# A nanobody against an AraC/XylS-type helix-turn-helix protein

The surface we are looking at is a patch of helices, with the adjoining loops and C-terminal tail, on an HTH araC/xylS-type domain-containing protein from Duffyella gerundensis. The binder covering it was a nanobody. Every structure and every change in binding here came from computer prediction, with nothing measured at the bench.

Target sequence: MNRQTQIVKALQTWIEANLHHTLSVNDVAEKSGYSIWHIQRLFRQVTHKGVGEYIRERRLINAATALLTSNASVLSVALQYGYESQHAFTRSFRNYFSQPPGSWRRSGCCTATPLFSVIDPSSG

Starting nanobody: QVQLVESGGGLVQAEGSLRLSCLVSGDVSFILFLGWYRQAPGKQREFVARIYSNGSTYYADSVRGRFTISKDNSKKTLYLQMGSLQPEDTAVYYCRLVSANSYWGQGTQVTVSS

The two are predicted to dock like this:
């Protein structure tokens, strides 16, 4: 694995731990020690998307998980993942998942059961 | 990591049927959903169908009633049964798995001739 891939993977881990904070492309650049332009290029080379798009995707996937695994309101989940309003969250969620968050919850509600039998890495 | 391998694509006449398969391999501890997307030439990739971990399904309006998504947990395989196919269904079909991360297959070509 080359140095660029190692750098991006380390940043991905850091981003994941910071999704519930205010988190901008500038924050990632400062964490990495690279300019905004350089970090955007590195992310596109490794992940095929820019830093901002990557963060948005991570927030939406985590929000979608929270909607299915908890009783938190749609508004509460939106605020937890950095959206300024439920309206902004709903628009972003619908664009990404092709389904509004309320409909999403109703469709997949109340399950943590894996679709397939795999080794569960929990308990660690 | 997680790998998704689609199969079952091909050439079919209008009003025909095809069944797509997607074999899931690798270490996956929690799955939000499995799904199918498609991309016609010159168009953006669009949602087709998904199946949630609880077994519930959700379909795009354009395929509702014609396509059926299903899974076989013992074979780690996702299916898309496509019926009443029309030329507008011609596309590369992609399997998608969303867990803590989002994964895509390489796609399988479906061509519906008139």

Residues are numbered sequentially along each chain, not by an antibody scheme. At the start, the nanobody's CDR1 lay against the target's helices and tail, CDR2 reached around target Trp104, and CDR3 met target Arg58, Ile61 and Tyr96. Each candidate was built on the running best and compared with it. Every replacement was in the binder.

## 1. Phe30 to Asn

We begin in CDR1, where Phe30 rested on target Ala112. Here Phe30 to Asn lowered predicted binding, and the starting design stayed. No reliable pose emerged, so we cannot say what the asparagine touched. Perhaps this initial arrangement depended on the ring's contact.

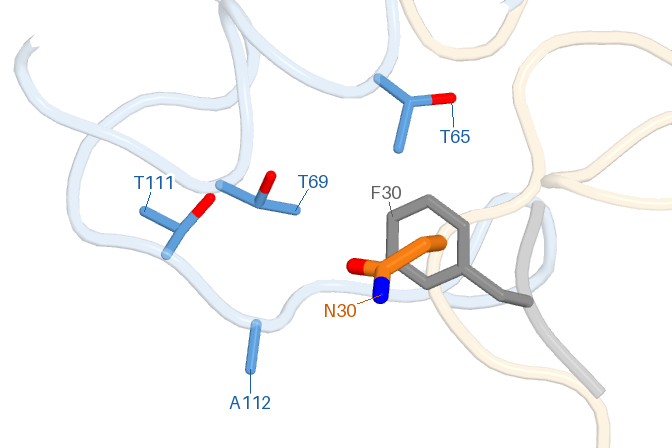
Phe30 to Asn near target Thr65, Thr69 and Ala112, with the old side chain gray, the new one orange and target residues blue. Dashes in these pictures mark polar contacts in a single prediction; the text follows the consensus of the predictions, so the two can differ.

## 2. Ser29 to Thr and Tyr58 to Lys

Ser29 in CDR1 grazed target Pro114 and Asp120, while Tyr58 in CDR2 lay against target Gln99. Introducing both replacements increased predicted affinity, and this candidate became the running best.

Thr29 only brushed the tail, but Lys58 hydrogen-bonded to the backbone of target Asn95. The binder also shifted, bringing its Leu32 onto target Ile61 and its Phe33 onto target Tyr96. The lysine may have anchored this new pose, though neither replacement was tested alone.

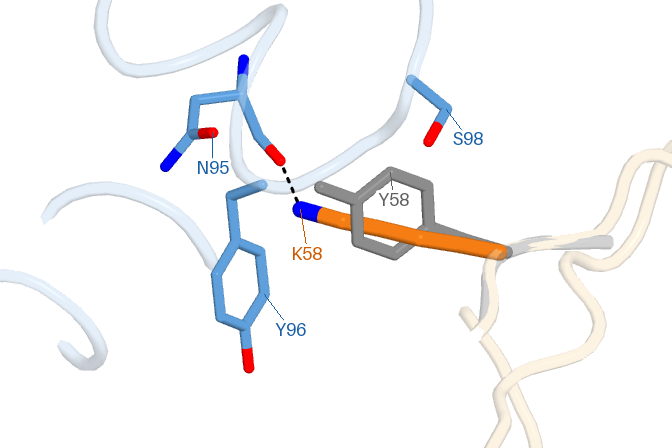
Tyr58 to Lys near target Asn95, Tyr96 and Ser98, with the old binder laid onto the new pose.

## 3. Tyr52 to Leu and Ala100 to Tyr

Tyr52 in CDR2 hydrogen-bonded to the backbone of target Tyr96 and packed against target Phe97 and Trp104. Ala100 in CDR3 bonded through its backbone to target Arg58. The double variant showed poorer predicted binding and was dropped.

The pose moved, and Leu52 retained only the Trp104 contact. Tyr100 added a hydrogen bond to target Glu16, but that may not have repaid the loss of the ring and hydroxyl at 52.

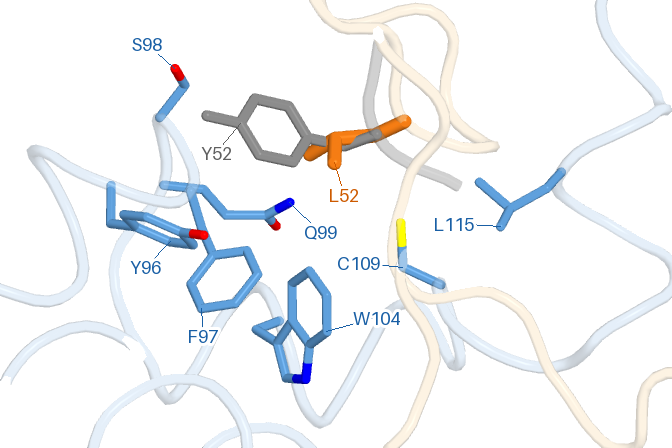
Tyr52 to Leu near target Tyr96, Phe97 and Trp104.

## 4. Leu32 to His and Arg96 to Met

Leu32 in CDR1 sat against target Ile61 and Trp104. Arg96 in CDR3 formed a salt bridge with target Glu57, although the positive target Lys49 was close by. Consider this pair of replacements, which worsened predicted binding sharply and went no further.

His32 left Ile61 and hydrogen-bonded to target Thr65, while Met96 found no lasting partner. A polar ring on a greasy patch and a missing salt bridge could both have hurt.

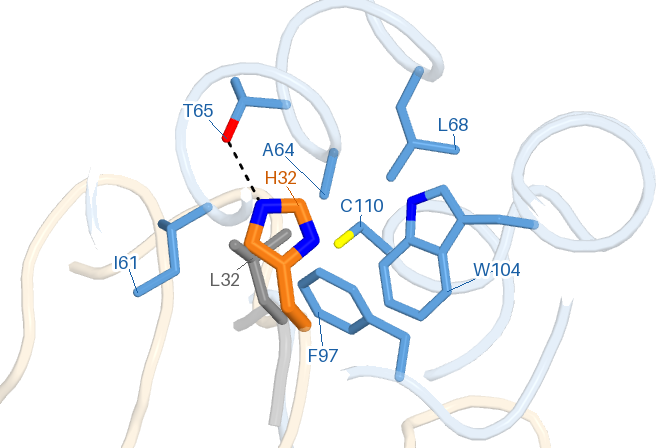
Leu32 to His near target Ile61, Ala64, Thr65 and Trp104.

## 5. Phe33 to Ile

Phe33 in CDR1 packed against two target aromatics, Tyr96 and Phe97. Changing it to Ile compromised predicted affinity, so the phenylalanine stayed. Isoleucine touched the same two residues, but the pose shifted. A flat ring probably fitted them better than a shorter, branched side chain.

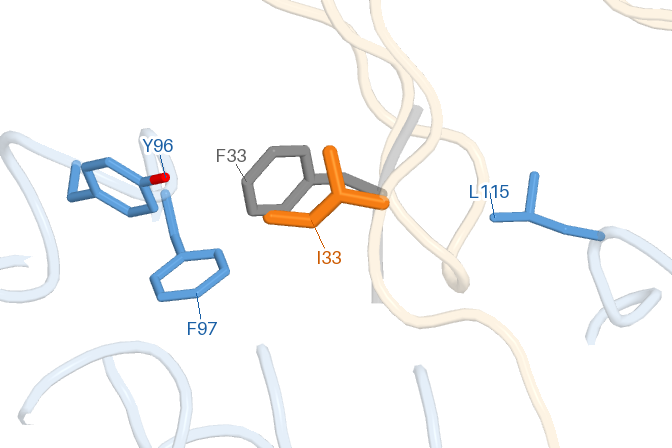
Phe33 to Ile near target Tyr96 and Phe97.

## 6. Phe30 to Ser

In the current pose, Phe30 lay on target Thr65. With serine there, the running best was roughly matched in predicted binding and kept its place. Ser30 made no persistent contact, which suggests that the ring contributed little in this arrangement.

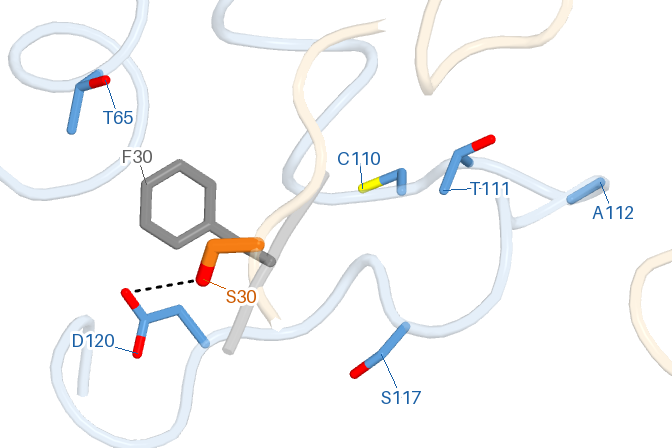
Phe30 to Ser near target Thr65, Thr111 and Ala112.

## 7. Val98 to Lys

Val98 in CDR3 packed against target Ile61. Here lysine lowered predicted binding drastically and was discarded. The complex had no dependable pose. A likely reason is that a long, positive side chain was poorly suited to a hydrophobic spot near target Arg58.

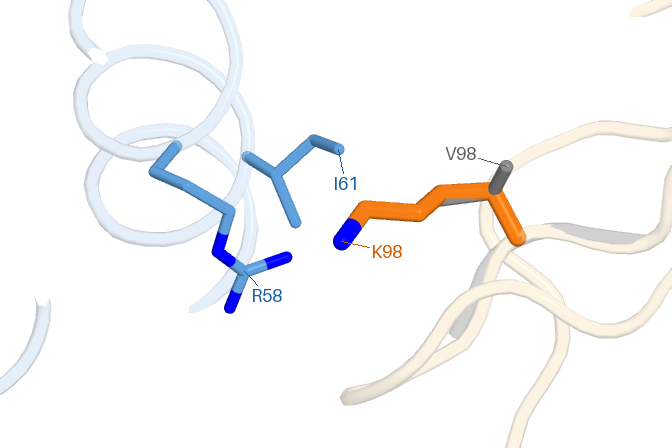
Val98 to Lys near target Arg58 and Ile61, with the variant laid onto the earlier design's pose.

## 8. Arg50 to Gln and Arg96 to Leu

Arg50 in CDR2 lay along target Tyr96 and hydrogen-bonded to its backbone, while binder Arg96 paired with target Glu57. Introducing Gln and Leu greatly decreased predicted affinity, so both arginines stayed. The binder could not be placed with confidence. Removing two polar anchors together may explain that, but we cannot divide the blame.

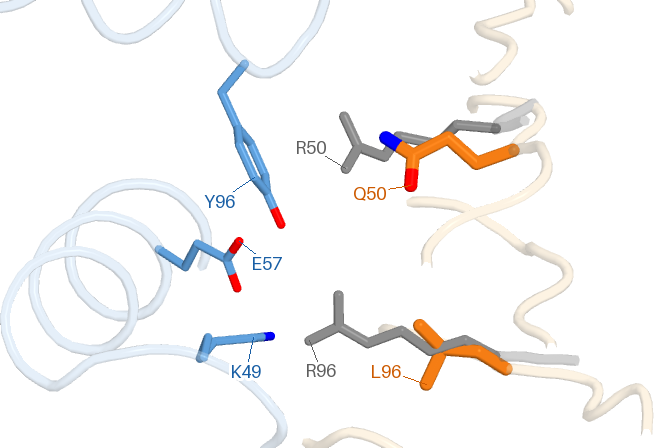
Arg50 to Gln and Arg96 to Leu near target Lys49, Glu57 and Tyr96.

## 9. Phe30 to Ala

We return to Phe30, still resting on target Thr65. The alanine variant showed essentially unchanged predicted binding and was not adopted. Ala30 had no regular partner, and framework Asn73 lost touch with target Phe116. As with serine, the ring seemed dispensable in this pose.

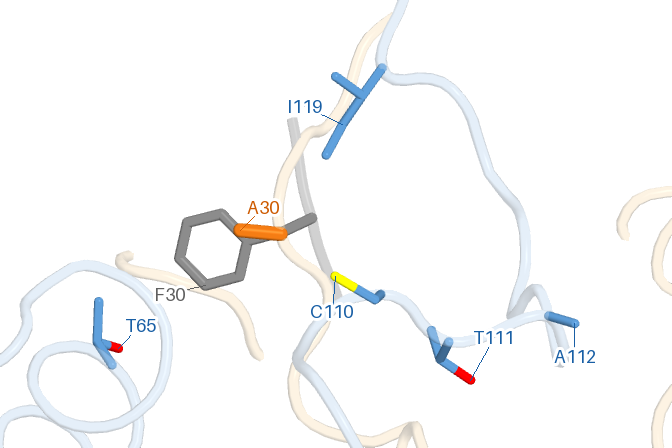
Phe30 to Ala near target Thr65, Thr111 and Ala112.

## 10. Ile31 to Val and Asn54 to Arg

Ile31 in CDR1 touched Leu115 and Phe116 in the target's tail, and Asn54 in CDR2 hydrogen-bonded to target Gln99. Consider these two replacements, which worsened predicted binding and were set aside.

The pose shifted. The shorter Val31 reached only Leu115, and Arg54 traded Gln99 for packing and a hydrogen bond with target Ser107. Either lost contact could have mattered.

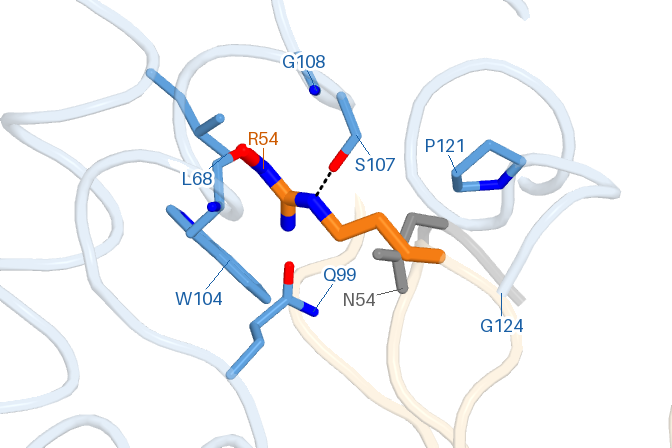
Asn54 to Arg near target Gln99, Trp104 and Ser107.

## 11. Ala100 to Ile

Ala100 held target Arg58 through a backbone hydrogen bond. Replacing it with Ile boosted predicted affinity, giving a new running best. Ile100 kept that bond and added packing against target Asn62. The larger side chain probably covered helix surface that a methyl group could not reach.

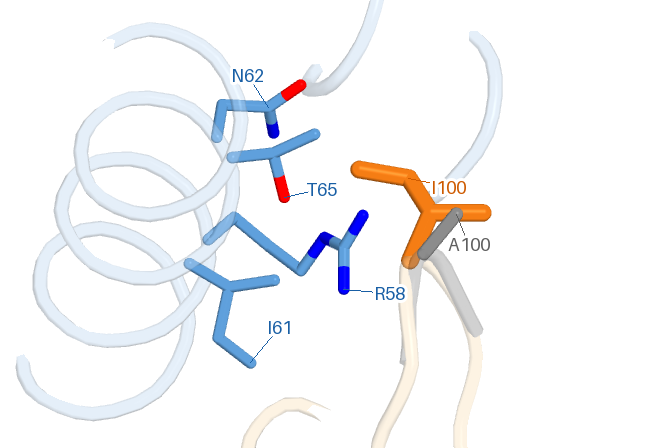
Ala100 to Ile near target Arg58, Ile61, Asn62 and Thr65.

## 12. Leu32 to Ile and Lys58 to Tyr

Leu32 nestled among target Ile61, Ala64 and Trp104, and Lys58 bonded to the backbone of target Asn95. With Ile at 32 and the original Tyr at 58, the running best remained by far the better predicted binder.

No trustworthy pose was found. Isoleucine branches closer to the backbone and may have fitted badly, while tyrosine may have given up the lysine's anchor. The two effects were not separated.

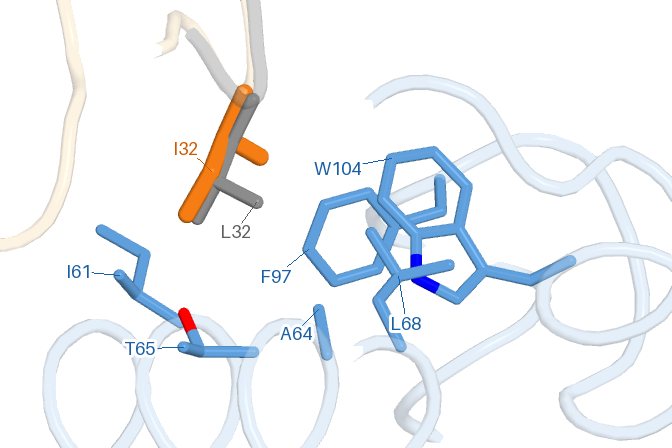
Leu32 to Ile near target Ile61, Ala64 and Trp104.

## 13. Thr29 to Asp and Arg50 to Asn

Thr29 skimmed target Val118 and Ile119, while Arg50 held target Tyr96. Here the pair lowered predicted binding steeply and was rejected.

Asp29 made no stable contact, and Asn50 bonded to target Ser98 instead. The binder moved, pulling its Leu32 off target Ile61. Asparagine was plausibly too short to do the arginine's job, although the added negative charge at 29 may also have contributed.

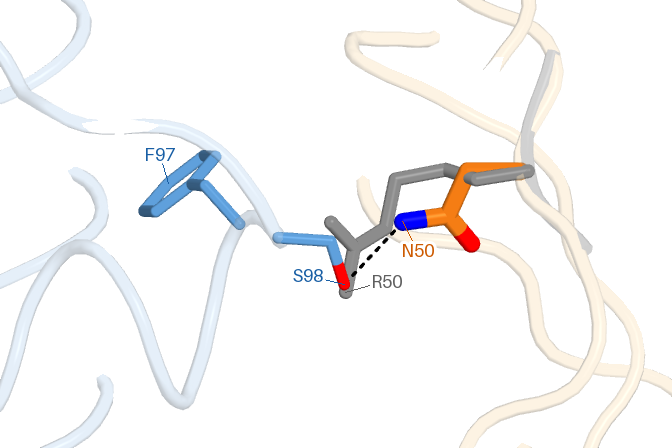
Arg50 to Asn near target Phe97 and Ser98, with the old binder laid onto the new pose.

## 14. Ser53 to Phe

Ser53 in CDR2 made only glancing contact with target Trp104 and Leu115. Introducing Phe increased predicted affinity, and this candidate took over as the running best. The ring packed against target Leu68, Trp104, Ser107 and Gly108. It apparently filled a partly hydrophobic hollow that serine had left open.

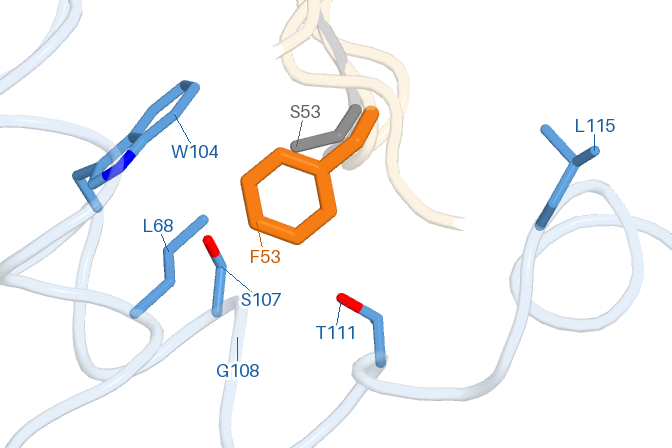
Ser53 to Phe near target Leu68, Trp104, Ser107 and Gly108.

## 15. Val28 to Pro and Arg50 to Lys

Val28 in CDR1 had no consistent partner. Arg50 now hydrogen-bonded to both the backbone and side chain of target Tyr96, and packed against it. The double variant showed poorer predicted binding and was not kept.

Pro28 just brushed target Leu115, and Lys50 retained only the backbone bond. Positive charge alone may not substitute for arginine's flat guanidinium group, though proline could also have disturbed CDR1.

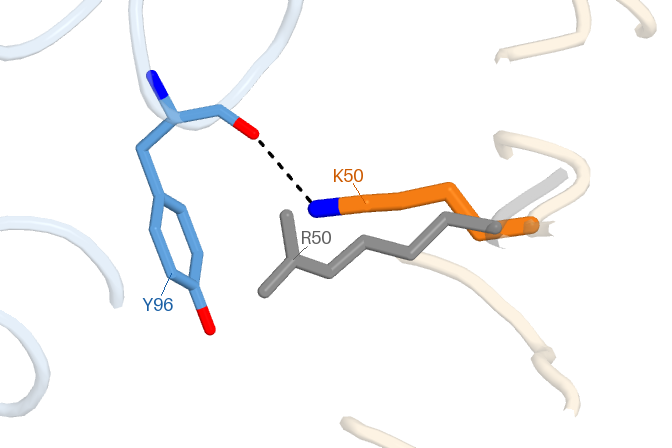
Arg50 to Lys beside target Tyr96.

## 16. Arg50 to Leu

Now consider a lone replacement of Arg50, with its hold on target Tyr96. Leucine worsened predicted binding, and the arginine stayed.

Leu50 merely grazed target Phe97 and Ser98. The pose shifted, and binder Tyr52 lost its own bond to the Tyr96 backbone. This isolated the value of Arg50, which seemed to keep CDR2 aligned on the target.

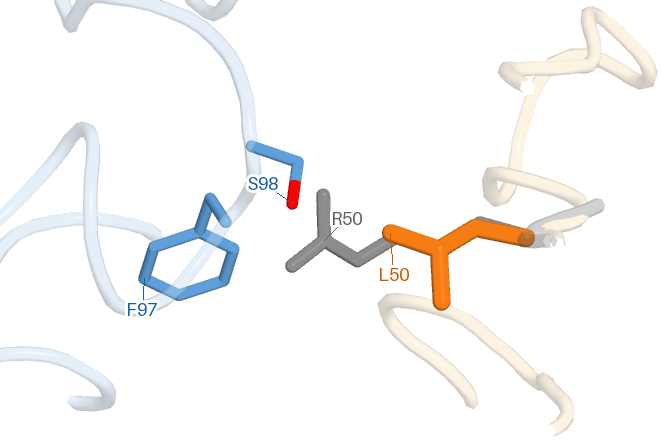
Arg50 to Leu near target Phe97 and Ser98, with the old binder laid onto the new pose.

## 17. Thr29 to Trp and Ile100 to Trp

Thr29 had no firm contact at this stage. Ile100 packed against target Asn62 and Thr65, with its backbone bonded to target Arg58. The two tryptophans compromised predicted affinity and were dropped.

Trp29 only skimmed the tail. Trp100 kept Arg58 and Thr65 but lost Asn62. The extra bulk seemed to buy no useful packing, though we cannot tell which replacement cost more.

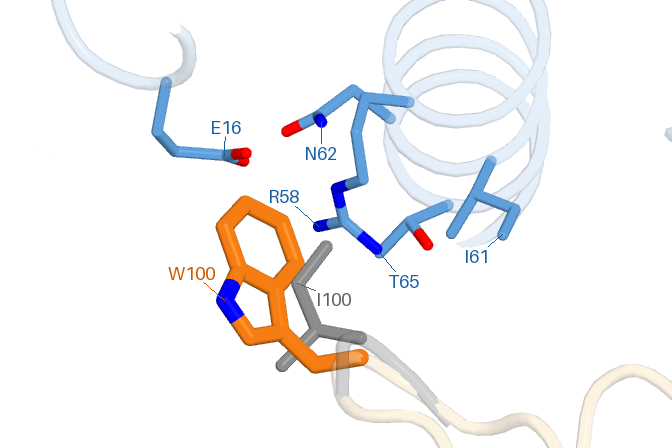
Ile100 to Trp near target Arg58, Asn62 and Thr65.

## 18. Phe30 to Asn and Ser56 to Leu

Phe30 still rested on target Thr65, and Ser56 in CDR2 scarcely reached target Gln99. With both replaced, the running best was outperformed in predicted binding, and this candidate succeeded it.

Asn30 lightly touched target Thr69, Leu56 packed against target Gln99, and binder Tyr52 gained contact with target Ser98. Leucine's added packing is a plausible explanation, but it was never tested alone. Asn30 had been unfavorable in the starting design, so its effect may depend on the pose and on the other replacements present.

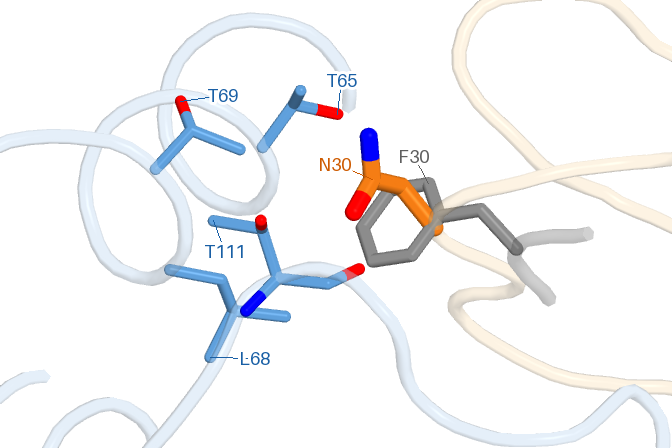
Phe30 to Asn near target Thr65, Leu68 and Thr69.

## 19. Phe53 to Tyr

Phe53 sat against target Leu68, Trp104, Ser107 and Gly108. Here tyrosine kept predicted binding about steady, and the running best stood. Tyr53 preserved that packing and added hydrogen bonds to the backbones of target Trp104 and Gly108. Those bonds may only have offset the cost of taking the hydroxyl out of water.

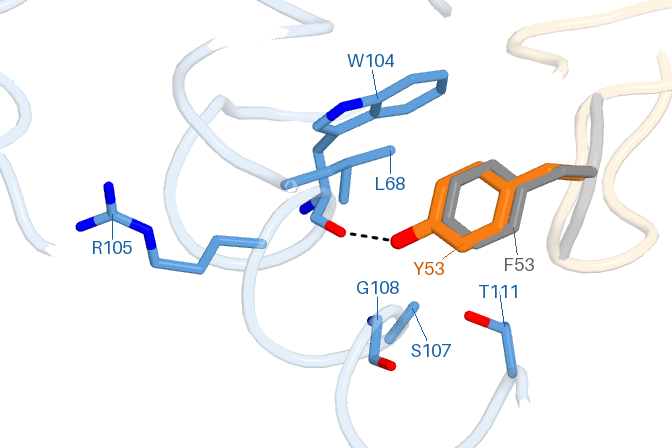
Phe53 to Tyr near target Leu68, Trp104, Ser107 and Gly108.

## What this target wants from a binder

The overall best was candidate 18, carrying Thr29, Asn30, Phe53, Leu56, Lys58 and Ile100. It had a confidently modelled interface and was predicted to bind far better than the starting nanobody.

Final nanobody: QVQLVESGGGLVQAEGSLRLSCLVSGDVTNILFLGWYRQAPGKQREFVARIYFNGLTKYADSVRGRFTISKDNSKKTLYLQMGSLQPEDTAVYYCRLVSINSYWGQGTQVTVSS

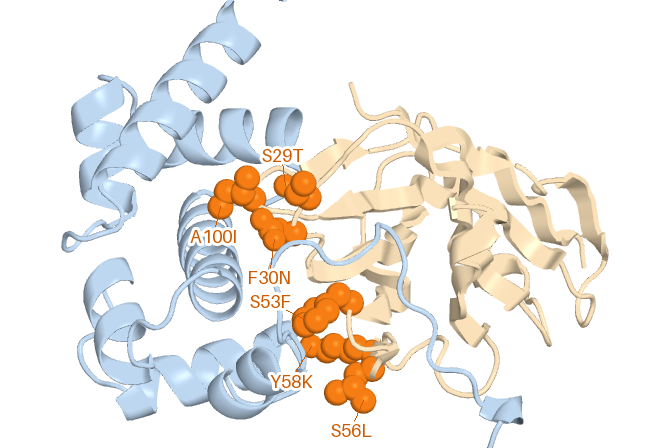
The whole final complex, with the target pale blue, the binder pale orange and side chains that differ from the start as orange spheres.

The predictions favored a hydrophobic center with well-fitted side chains. Binder Phe33 suited target Tyr96 and Phe97, and Phe or Tyr at 53 suited the hollow beside target Leu68 and Trp104. Along the helix bearing target Ile61 and Asn62, the favored binder residues were aliphatic: Leu32, Val98 and Ile100.

Around that center, the predictions favored polar anchors. The clearest was binder Arg50 on target Tyr96, where every substitute tried came with weaker predicted binding. Binder Tyr52 on the Tyr96 backbone, Lys58 on the target Asn95 backbone and Arg96 on target Glu57 also looked valuable, as did Leu56 packing on target Gln99, but that evidence came only from paired replacements. Position 30 was tolerant once the pose had shifted.

The predictions argued against a positive charge at binder position 98, against trading the ring at 33 for a branched side chain, and against giving up either arginine anchor. They also gave no reason to add bulk or hydrogen bonds for their own sake, especially at the expense of existing packing.